Substitutions in a nanobody designed against UbiX

The target was the flavin prenyltransferase UbiX from Escherichia coli O157:H7: MKRLIVGISGASGAIYGVRLLQVLRDVTDIETHLVMSQAARQTLSLETDFSLREVQALADVTHDARDIAASISSGSFQTLGMVILPCSIKTLSGIVHSYTDGLLTRAADVVLKERRPLVLCVRETPLHLGHLRLMTQAAEIGAVIMPPVPAFYHRPQSLDDVINQTVNRVLDQFAITLPEDLFARWQGA

The starting binder was a nanobody (VHH) of 126 residues: EVQLVESGGGLVQAGGSLRLFCAASGFAVEHREVAWLRQAPGKRREWVADIFSDGDTRYADSVKDRFTISRDNAKNTVSLQMNSLKPEDTAIYFCARLKKGSYNPDNPERMEYDYWGQGTQVTVSS

Here is the predicted structure of the unmutated complex.
Amino acid sequence: MKRLIVGISGASGAIYGVRLLQVLRDVTDIETHLVMSQAARQTLSLETDFSLREVQALADVTHDARDIAASISSGSFQTLGMVILPCSIKTLSGIVHSYTDGLLTRAADVVLKERRPLVLCVRETPLHLGHLRLMTQAAEIGAVIMPPVPAFYHRPQSLDDVINQTVNRVLDQFAITLPEDLFARWQGA
Amino acid sequence: EVQLVESGGGLVQAGGSLRLFCAASGFAVEHREVAWLRQAPGKRREWVADIFSDGDTRYADSVKDRFTISRDNAKNTVSLQMNSLKPEDTAIYFCARLKKGSYNPDNPERMEYDYWGQGTQVTVSS
């Protein structure tokens, strides 16, 4: 059983985190561990029709963001790594500085110290220099910075196509293969 | 391997009480949603109560205020305290784990389950 930590923070784009969890329901060898920041609850309500419990029920394990004794706060608890989708600037800053005042940033800090993949889907626009410096520092300590910026070469026909492409590319960072790709892959010109 | 094993069923007089237990293995009861369902003779299986991973509980109207679902995380058990029992509560009671993504806040009867216990008989005599 492979474990993936899925973080959802308060940046715009809660639907990305929900879609990632929905897609992972069908990947039976992946045990999902969800952590949502308090701010993420508000963005979920503002941006989607999903209730908090509906999202929590998509995961195998839901952790309270205040639970510092959770399994994912320990390096001995084996995981594939962690993705934060979307990742707020607040969460990014906490990770860069090892300011682990909650489980979301603590789990990311553990993933980094154990040299497991950490994918930060940072969403903030426009960006100022301070934001760019935080992203640089995160990359220097081993995180993958992967803003949810859409590509169009697969010619999306809907918002769902755009969301699915980003989610599938996030899964690629962990070498997680779906039964069927969510977007047409580029085969060359 | 996920397993659910019910116990505590039996014969009880109307107005009496009974406590059912569901012992879980292969997952932690505080991580997933667990429900009690029942099947009376000649009837379809019906949802009775559930407990969400955060500890919140829900009940079918027919058992509300008489039944209480709870869990013991240390023993990894979910229990159903049944008070003021009526003959119409006679059924086989099943413990089941909700299938991921099937949680339905408005229509509990539409939820799907991926693992079931074998059931325990409850018989309420008049």

The site centred on a target helix bearing Arg53, Glu54, Gln56 and Ala57, the loop through Asp60, and the strand from Val61 to His63, with Arg25 nearby. Residues are numbered sequentially along each chain, not by an antibody scheme. All structures and binding outcomes described here were computed rather than measured.

At the start, CDR1 of the binder laid His31 against target Val61 and paired Arg32 with target Asp60. In CDR2, Phe52 covered the target helix, while Asp54 and Asp56 formed salt bridges with target Arg53. In CDR3, Lys100 also paired with target Asp60, Gly101 made a backbone hydrogen bond with target Ala57, and Tyr103 and Pro105 rested on the helix. Each trial was built on, and compared with, the best design so far, called the reference.

Trial 1 combined p.Val34Thr in CDR1, p.Ser53Asn in CDR2 and p.Asp106Glu in CDR3, and the variant was predicted to bind worse. None of the original residues had a steady contact, and of the new ones only Asn53 grazed the target, at Gln56 and Thr62. Binder Lys100 gained a hydrogen bond to the backbone of target Arg25, while binder Phe52 came off target Ala57. That lost packing may have mattered, but no single substitution could be blamed. The starting design remained the reference.

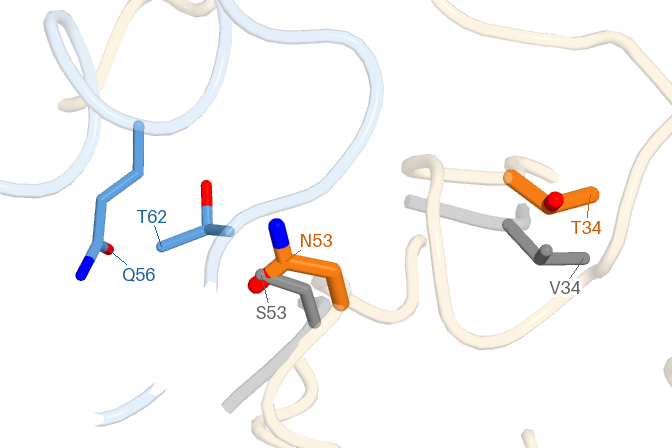
The p.Ser53Asn and p.Val34Thr substitutions with target Gln56 and Thr62, showing old side chains in gray, new ones in orange and target residues in blue. Here and below, any dashes link polar atoms that lie close in one sampled model; some don't hold up in repeat predictions, and the text doesn't count them.

Trial 2 introduced p.Glu33Ile in CDR1 with p.Phe52Asp and p.Ser53Thr in CDR2, and the modelled interaction got stronger. Binder Glu33 had packed against target Ala57, whereas Ile33 only skimmed the helix. Binder Asp52 exchanged the ring's broad contact for a salt bridge with target Arg53. Binder Thr53 hydrogen-bonded to target Gln56 and leaned on Thr62, as suits a side chain carrying both a hydroxyl and a methyl group.

The neighbouring contacts shifted too. Binder Asp50 paired with target Arg53, binder Asp54 switched from that arginine to target Arg41, and binder His31 gained a backbone hydrogen bond with target Thr62. Binder Arg32 lost its packing and salt bridge with target Asp60. Better charge matching around the target arginines plausibly helped, although the substitutions were not tested separately. All three were carried forward.

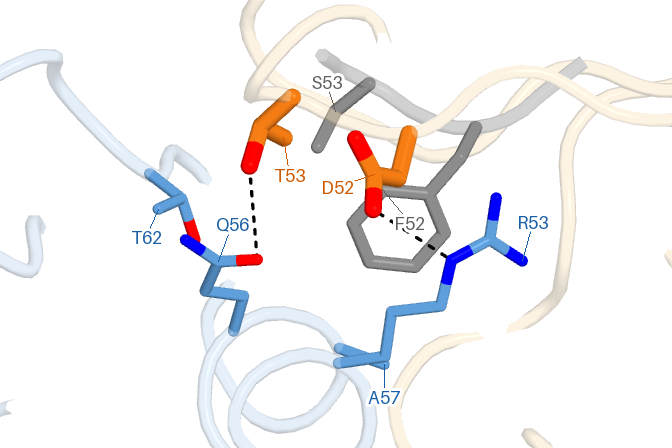
The p.Phe52Asp and p.Ser53Thr substitutions with target Arg53, Gln56, Ala57 and Thr62.

Trial 3 made p.Arg32Lys in CDR1, which underperformed in silico by a wide margin. Binder Arg32 had been donating a hydrogen bond to the backbone of target Asp60, but lysine only brushed Ala59 and Asp60. Since the charge was preserved, the reach and bonding geometry of arginine's guanidinium group probably made the difference. Arg32 stayed.

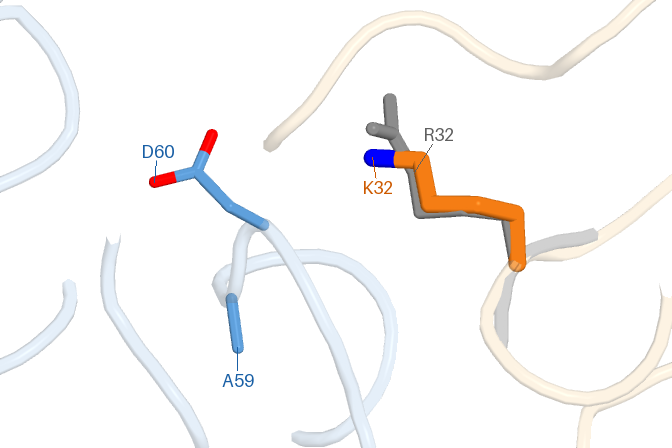
The p.Arg32Lys substitution with target Ala59 and Asp60.

With p.His31Tyr in CDR1, trial 4 weakened the modelled interaction. Tyrosine kept the contact with target Val61 and extended to His63, but the backbone hydrogen bond with target Thr62 disappeared. Binder Arg32 gained packing against target Asp60, and binder Ile33 and Tyr103 gained contacts with target Arg53. The added contacts brought no net benefit, perhaps because the larger ring fitted less comfortably beside the strand. The reference was unchanged.

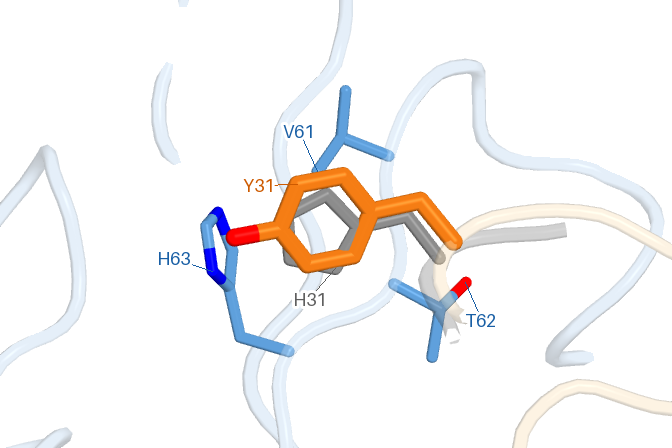
The p.His31Tyr substitution with target Val61, Thr62 and His63.

Trial 5 placed p.Lys100Asp in CDR3 and was predicted to bind far worse. Binder Lys100 had lain against target Arg25, Leu58, Ala59 and Asp60, hydrogen-bonding to the Arg25 backbone and forming a salt bridge with Asp60. The variant could not be placed reliably on the target. A short, negative side chain would be expected to forfeit those bonds and repel Asp60. The substitution was discarded.

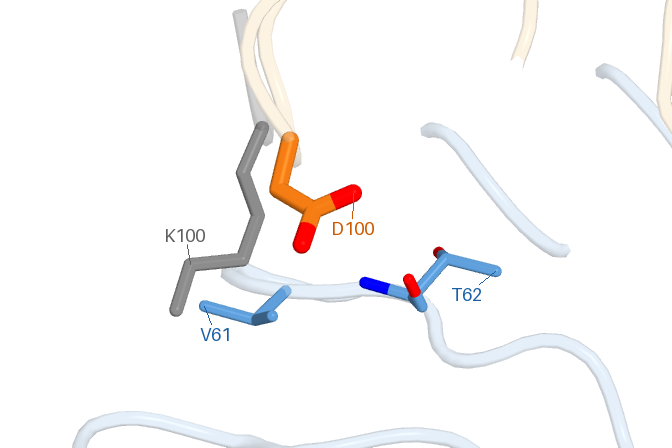
The p.Lys100Asp substitution with target Val61 and Thr62, the reference superimposed on the variant's pose.

Trial 6 brought together p.Arg32His, p.Arg58Trp and p.Lys100Phe, one in each CDR, and the modelled interaction became much weaker. No dependable binding arrangement emerged. The changes removed the binder side chains that had bonded to target Asp60, along with binder Arg58, which had sat against the like-charged target Arg53. Earlier trials made the losses of Arg32 and Lys100 the likely causes, without isolating either here. Nothing was kept.

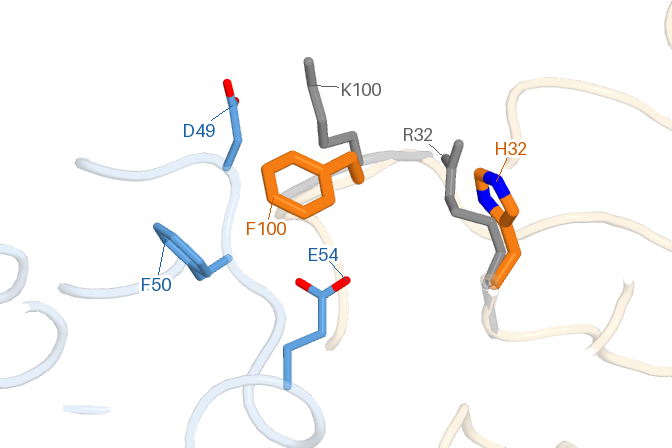
The p.Lys100Phe and p.Arg32His substitutions with target Asp49, Phe50 and Glu54, the reference superimposed on the variant's pose.

In trial 7, p.Glu30Gln in CDR1 outperformed the reference in silico. Both glutamate and glutamine made only glancing contact with target Thr62, so the contacts did not explain the gain. Removing a negative charge may have eased longer-range repulsion from acidic target residues. Gln30 became part of the reference.

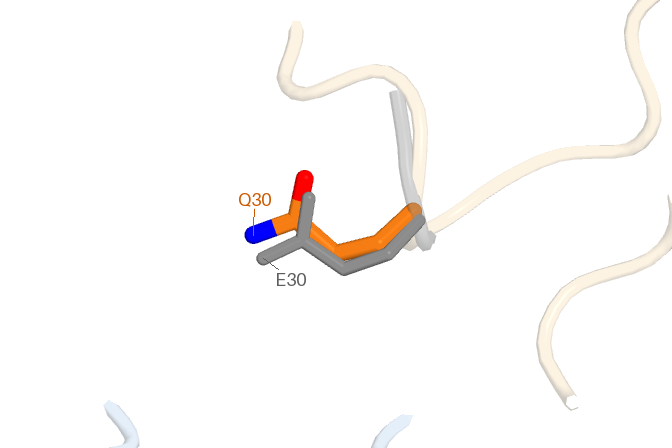
The p.Glu30Gln substitution, with no target residue near enough to be drawn.

Trial 8 tested p.His31Thr, p.Ile51Trp and p.Lys100Tyr, spread across the three CDRs, and predicted binding was far worse. The binder's position became too uncertain for new contacts to be read. Binder His31 had held the target strand, while Ile51 had no steady contact, so a tryptophan there might have disturbed the nanobody itself. Losing the charge of binder Lys100 beside target Asp60 was again a plausible contributor. The reference stood.

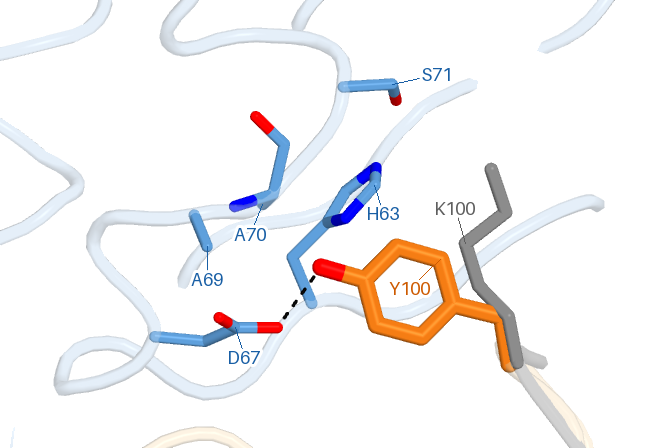
The p.Lys100Tyr substitution with target His63, Asp67, Ala69, Ala70 and Ser71, the reference superimposed on the variant's pose.

Trial 9 joined p.Asp52Met and p.Thr57Trp in CDR2 with p.Tyr103Thr in CDR3, and it underperformed heavily in silico. Once more there was no trustworthy pose. In the reference, binder Asp52 had paired with target Arg53, binder Thr57 had just reached that arginine, and binder Tyr103 had covered both it and target Glu54. Removing an acid and adding bulk near Arg53 may have been costly, but the effects could not be separated. The set was dropped.

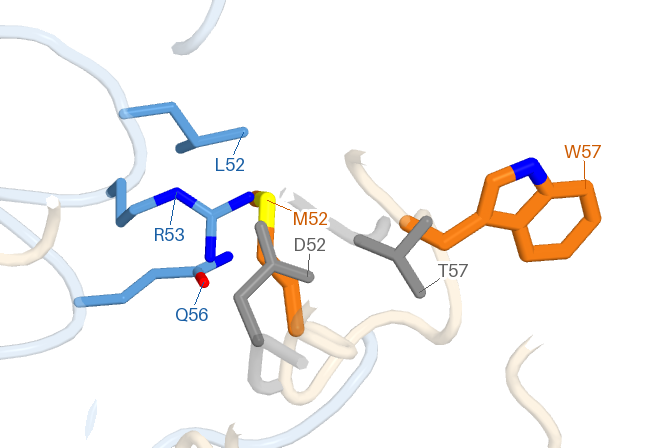
The p.Asp52Met and p.Thr57Trp substitutions with target Leu52, Arg53 and Gln56.

Trial 10 combined p.His31Thr, p.Asp52Glu and p.Lys100Ala, giving a much weaker modelled interaction. Binder Thr31 preserved the packing on target Val61 and the backbone bond with Thr62. Binder Glu52 still lay against target Arg53 but made no salt bridge, and Ala100 was too short to do more than graze lysine's former partners. Binder Arg32 gained a hydrogen bond to the target Asp60 backbone and Tyr103 gained packing on target Ala57, while Pro105 left target Glu54. The lost contacts pointed mainly to binder positions 100 and 52, though only by inference. None of the substitutions was retained.

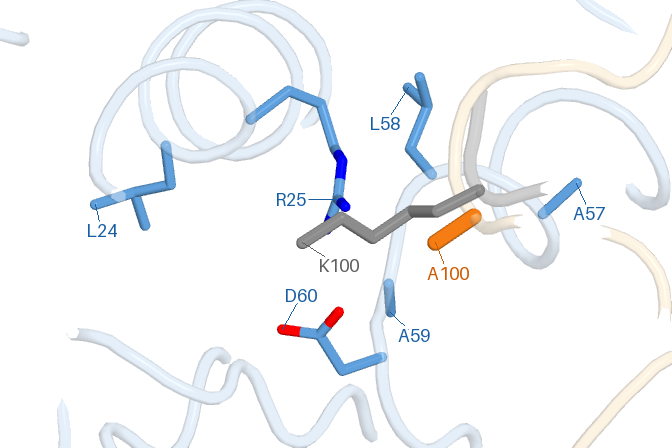
The p.Lys100Ala substitution with target Leu24, Arg25, Ala57, Leu58, Ala59 and Asp60.

Trial 11 applied p.His31Tyr to the reference that now carried Gln30, and it was predicted to bind worse. Tyrosine again packed against target Val61 and His63, but this time the backbone bond with Thr62 survived. Loss of that bond therefore could not account for both tyrosine results, and the contacts left the preference for histidine unexplained. His31 stayed.

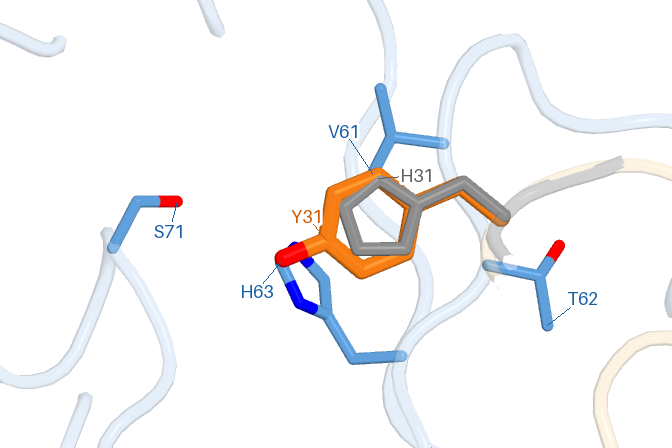
The p.His31Tyr substitution with target Val61, Thr62, His63 and Ser71.

In trial 12, p.Thr57Gln in CDR2 left predicted binding about the same. Either side chain only skimmed target Arg53, suggesting a peripheral position with room for another polar residue. Binder Pro105 lost its packing on target Glu54 at no evident cost. The reference kept Thr57.

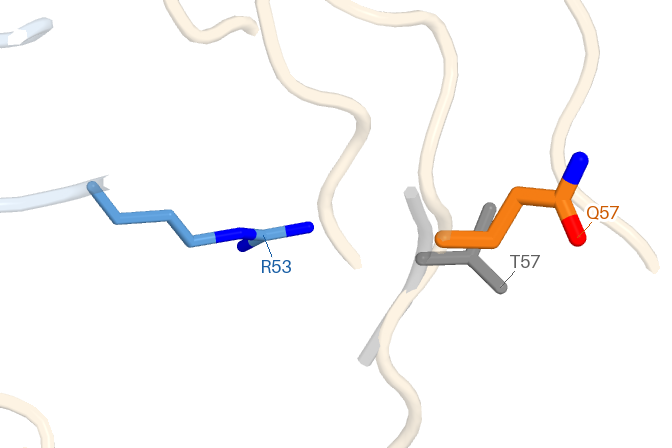
The p.Thr57Gln substitution with target Arg53.

Trial 13 made p.Pro105Asn in CDR3, and the variant was predicted to bind better. Proline had rested on target Glu54, whereas asparagine had no steady contact. The gains appeared elsewhere, with binder Ile33 settling against target Arg53 and binder Asp52 against target Gln56. Proline restricts the backbone, so replacing it may have let the binder seat more closely on the helix. Asn105 was carried forward.

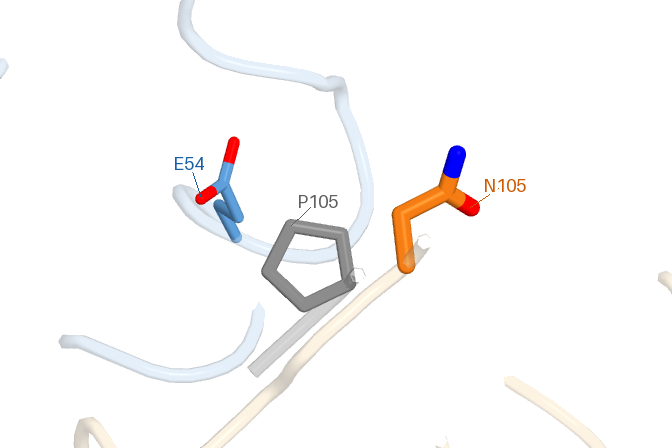
The p.Pro105Asn substitution with target Glu54.

Trial 14 introduced p.Arg58Trp in CDR2, and the modelled interaction was essentially unchanged. Tryptophan packed against target Arg53 as arginine had, while removing the close approach of positive charges. That repulsion was apparently minor, or its relief was offset by another cost. The result also made this substitution a less likely culprit in trial 6. Binder Arg58 remained.

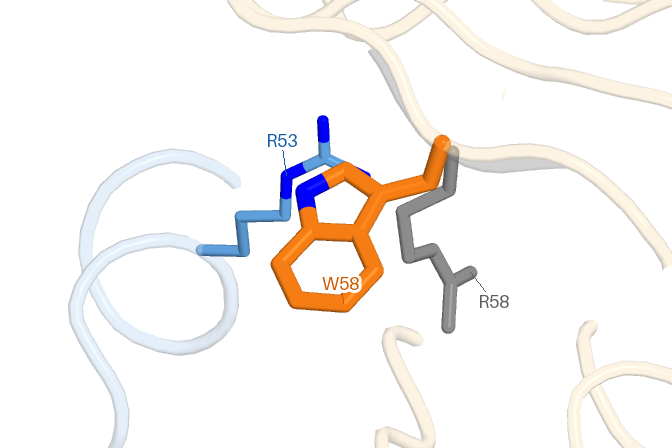
The p.Arg58Trp substitution with target Arg53.

With p.Tyr103Thr in CDR3, trial 15 slightly outperformed the reference in silico. Tyrosine had packed on target Arg53 and Glu54, while threonine scarcely reached Glu54. However, binder Asn105 now hydrogen-bonded to the backbone of target Arg53 and packed against Glu54, suggesting that removing the ring had made room for it. The same substitution had been in trial 9, on a reference that still had Pro105, which showed how little a group's result can say about one member. Thr103 was kept.

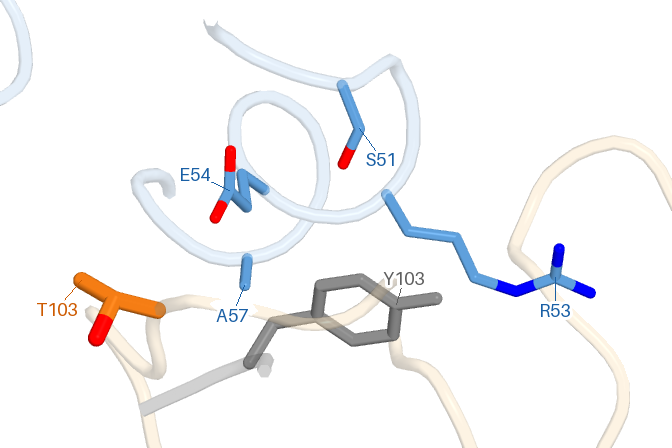
The p.Tyr103Thr substitution with target Ser51, Arg53, Glu54 and Ala57.

Trial 16 tested p.Thr103Gly, which performed about as well as the reference in silico. Glycine, like threonine, made only slight contact with target Glu54. Binder Asn105 gained a backbone hydrogen bond to that glutamate, but binder Asp106 drew near its like charge, and binder Asp52 lost its salt bridge with target Arg53. These changes may have cancelled out, and Thr103 stayed.

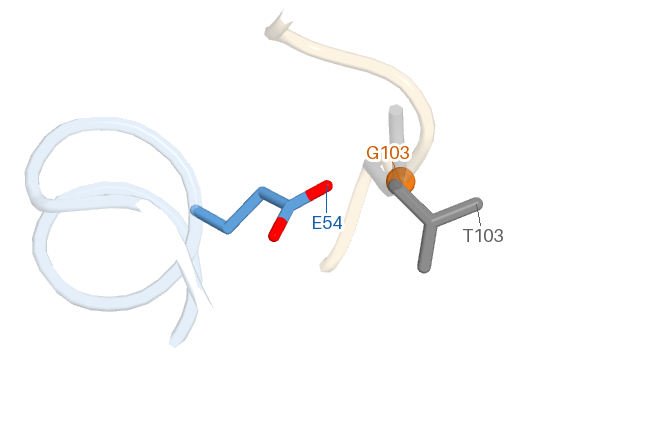
The p.Thr103Gly substitution with target Glu54.

The best design overall came from trial 15 and carried p.Glu30Gln, p.Glu33Ile, p.Phe52Asp, p.Ser53Thr, p.Tyr103Thr and p.Pro105Asn. It was predicted to bind far better than the starting nanobody, with a confidently modelled interface.

Its sequence was: EVQLVESGGGLVQAGGSLRLFCAASGFAVQHRIVAWLRQAPGKRREWVADIDTDGDTRYADSVKDRFTISRDNAKNTVSLQMNSLKPEDTAIYFCARLKKGSTNNDNPERMEYDYWGQGTQVTVSS

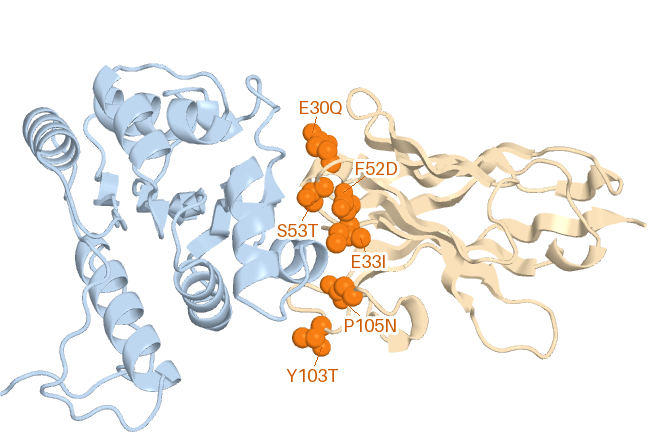
The whole final complex, with the target in pale blue, the binder in pale orange and side chains that differ from the start as orange spheres.

Against this target, the predictions favored charges matched to each part of the site. In CDR2 that meant acids, with binder Asp50 and Asp52 facing target Arg53 and binder Asp54 and Asp56 facing target Arg41. Binder Ile33 added nonpolar packing on target Arg53, and binder Thr53 linked target Gln56 and Thr62. Near target Asp60 they favored a long, positive side chain, binder Lys100, and every variant lacking it was predicted to bind far worse. Arginine was strongly preferred to lysine at binder position 32, even though it was not among the final design's steady contacts.

The predictions also favored designs with backbone hydrogen bonds from binder His31 to target Thr62 and from binder Gly101 to target Ala57. Elsewhere in the binder they preferred neutral glutamine at position 30, asparagine over proline at 105 and, slightly, a small residue at 103, while positions 57 and 58 tolerated the single substitutions tried. The changes to avoid were replacing Lys100 or Arg32, putting tyrosine at 31 and, on the weaker evidence of combined substitutions, exchanging Asp52 for a longer side chain.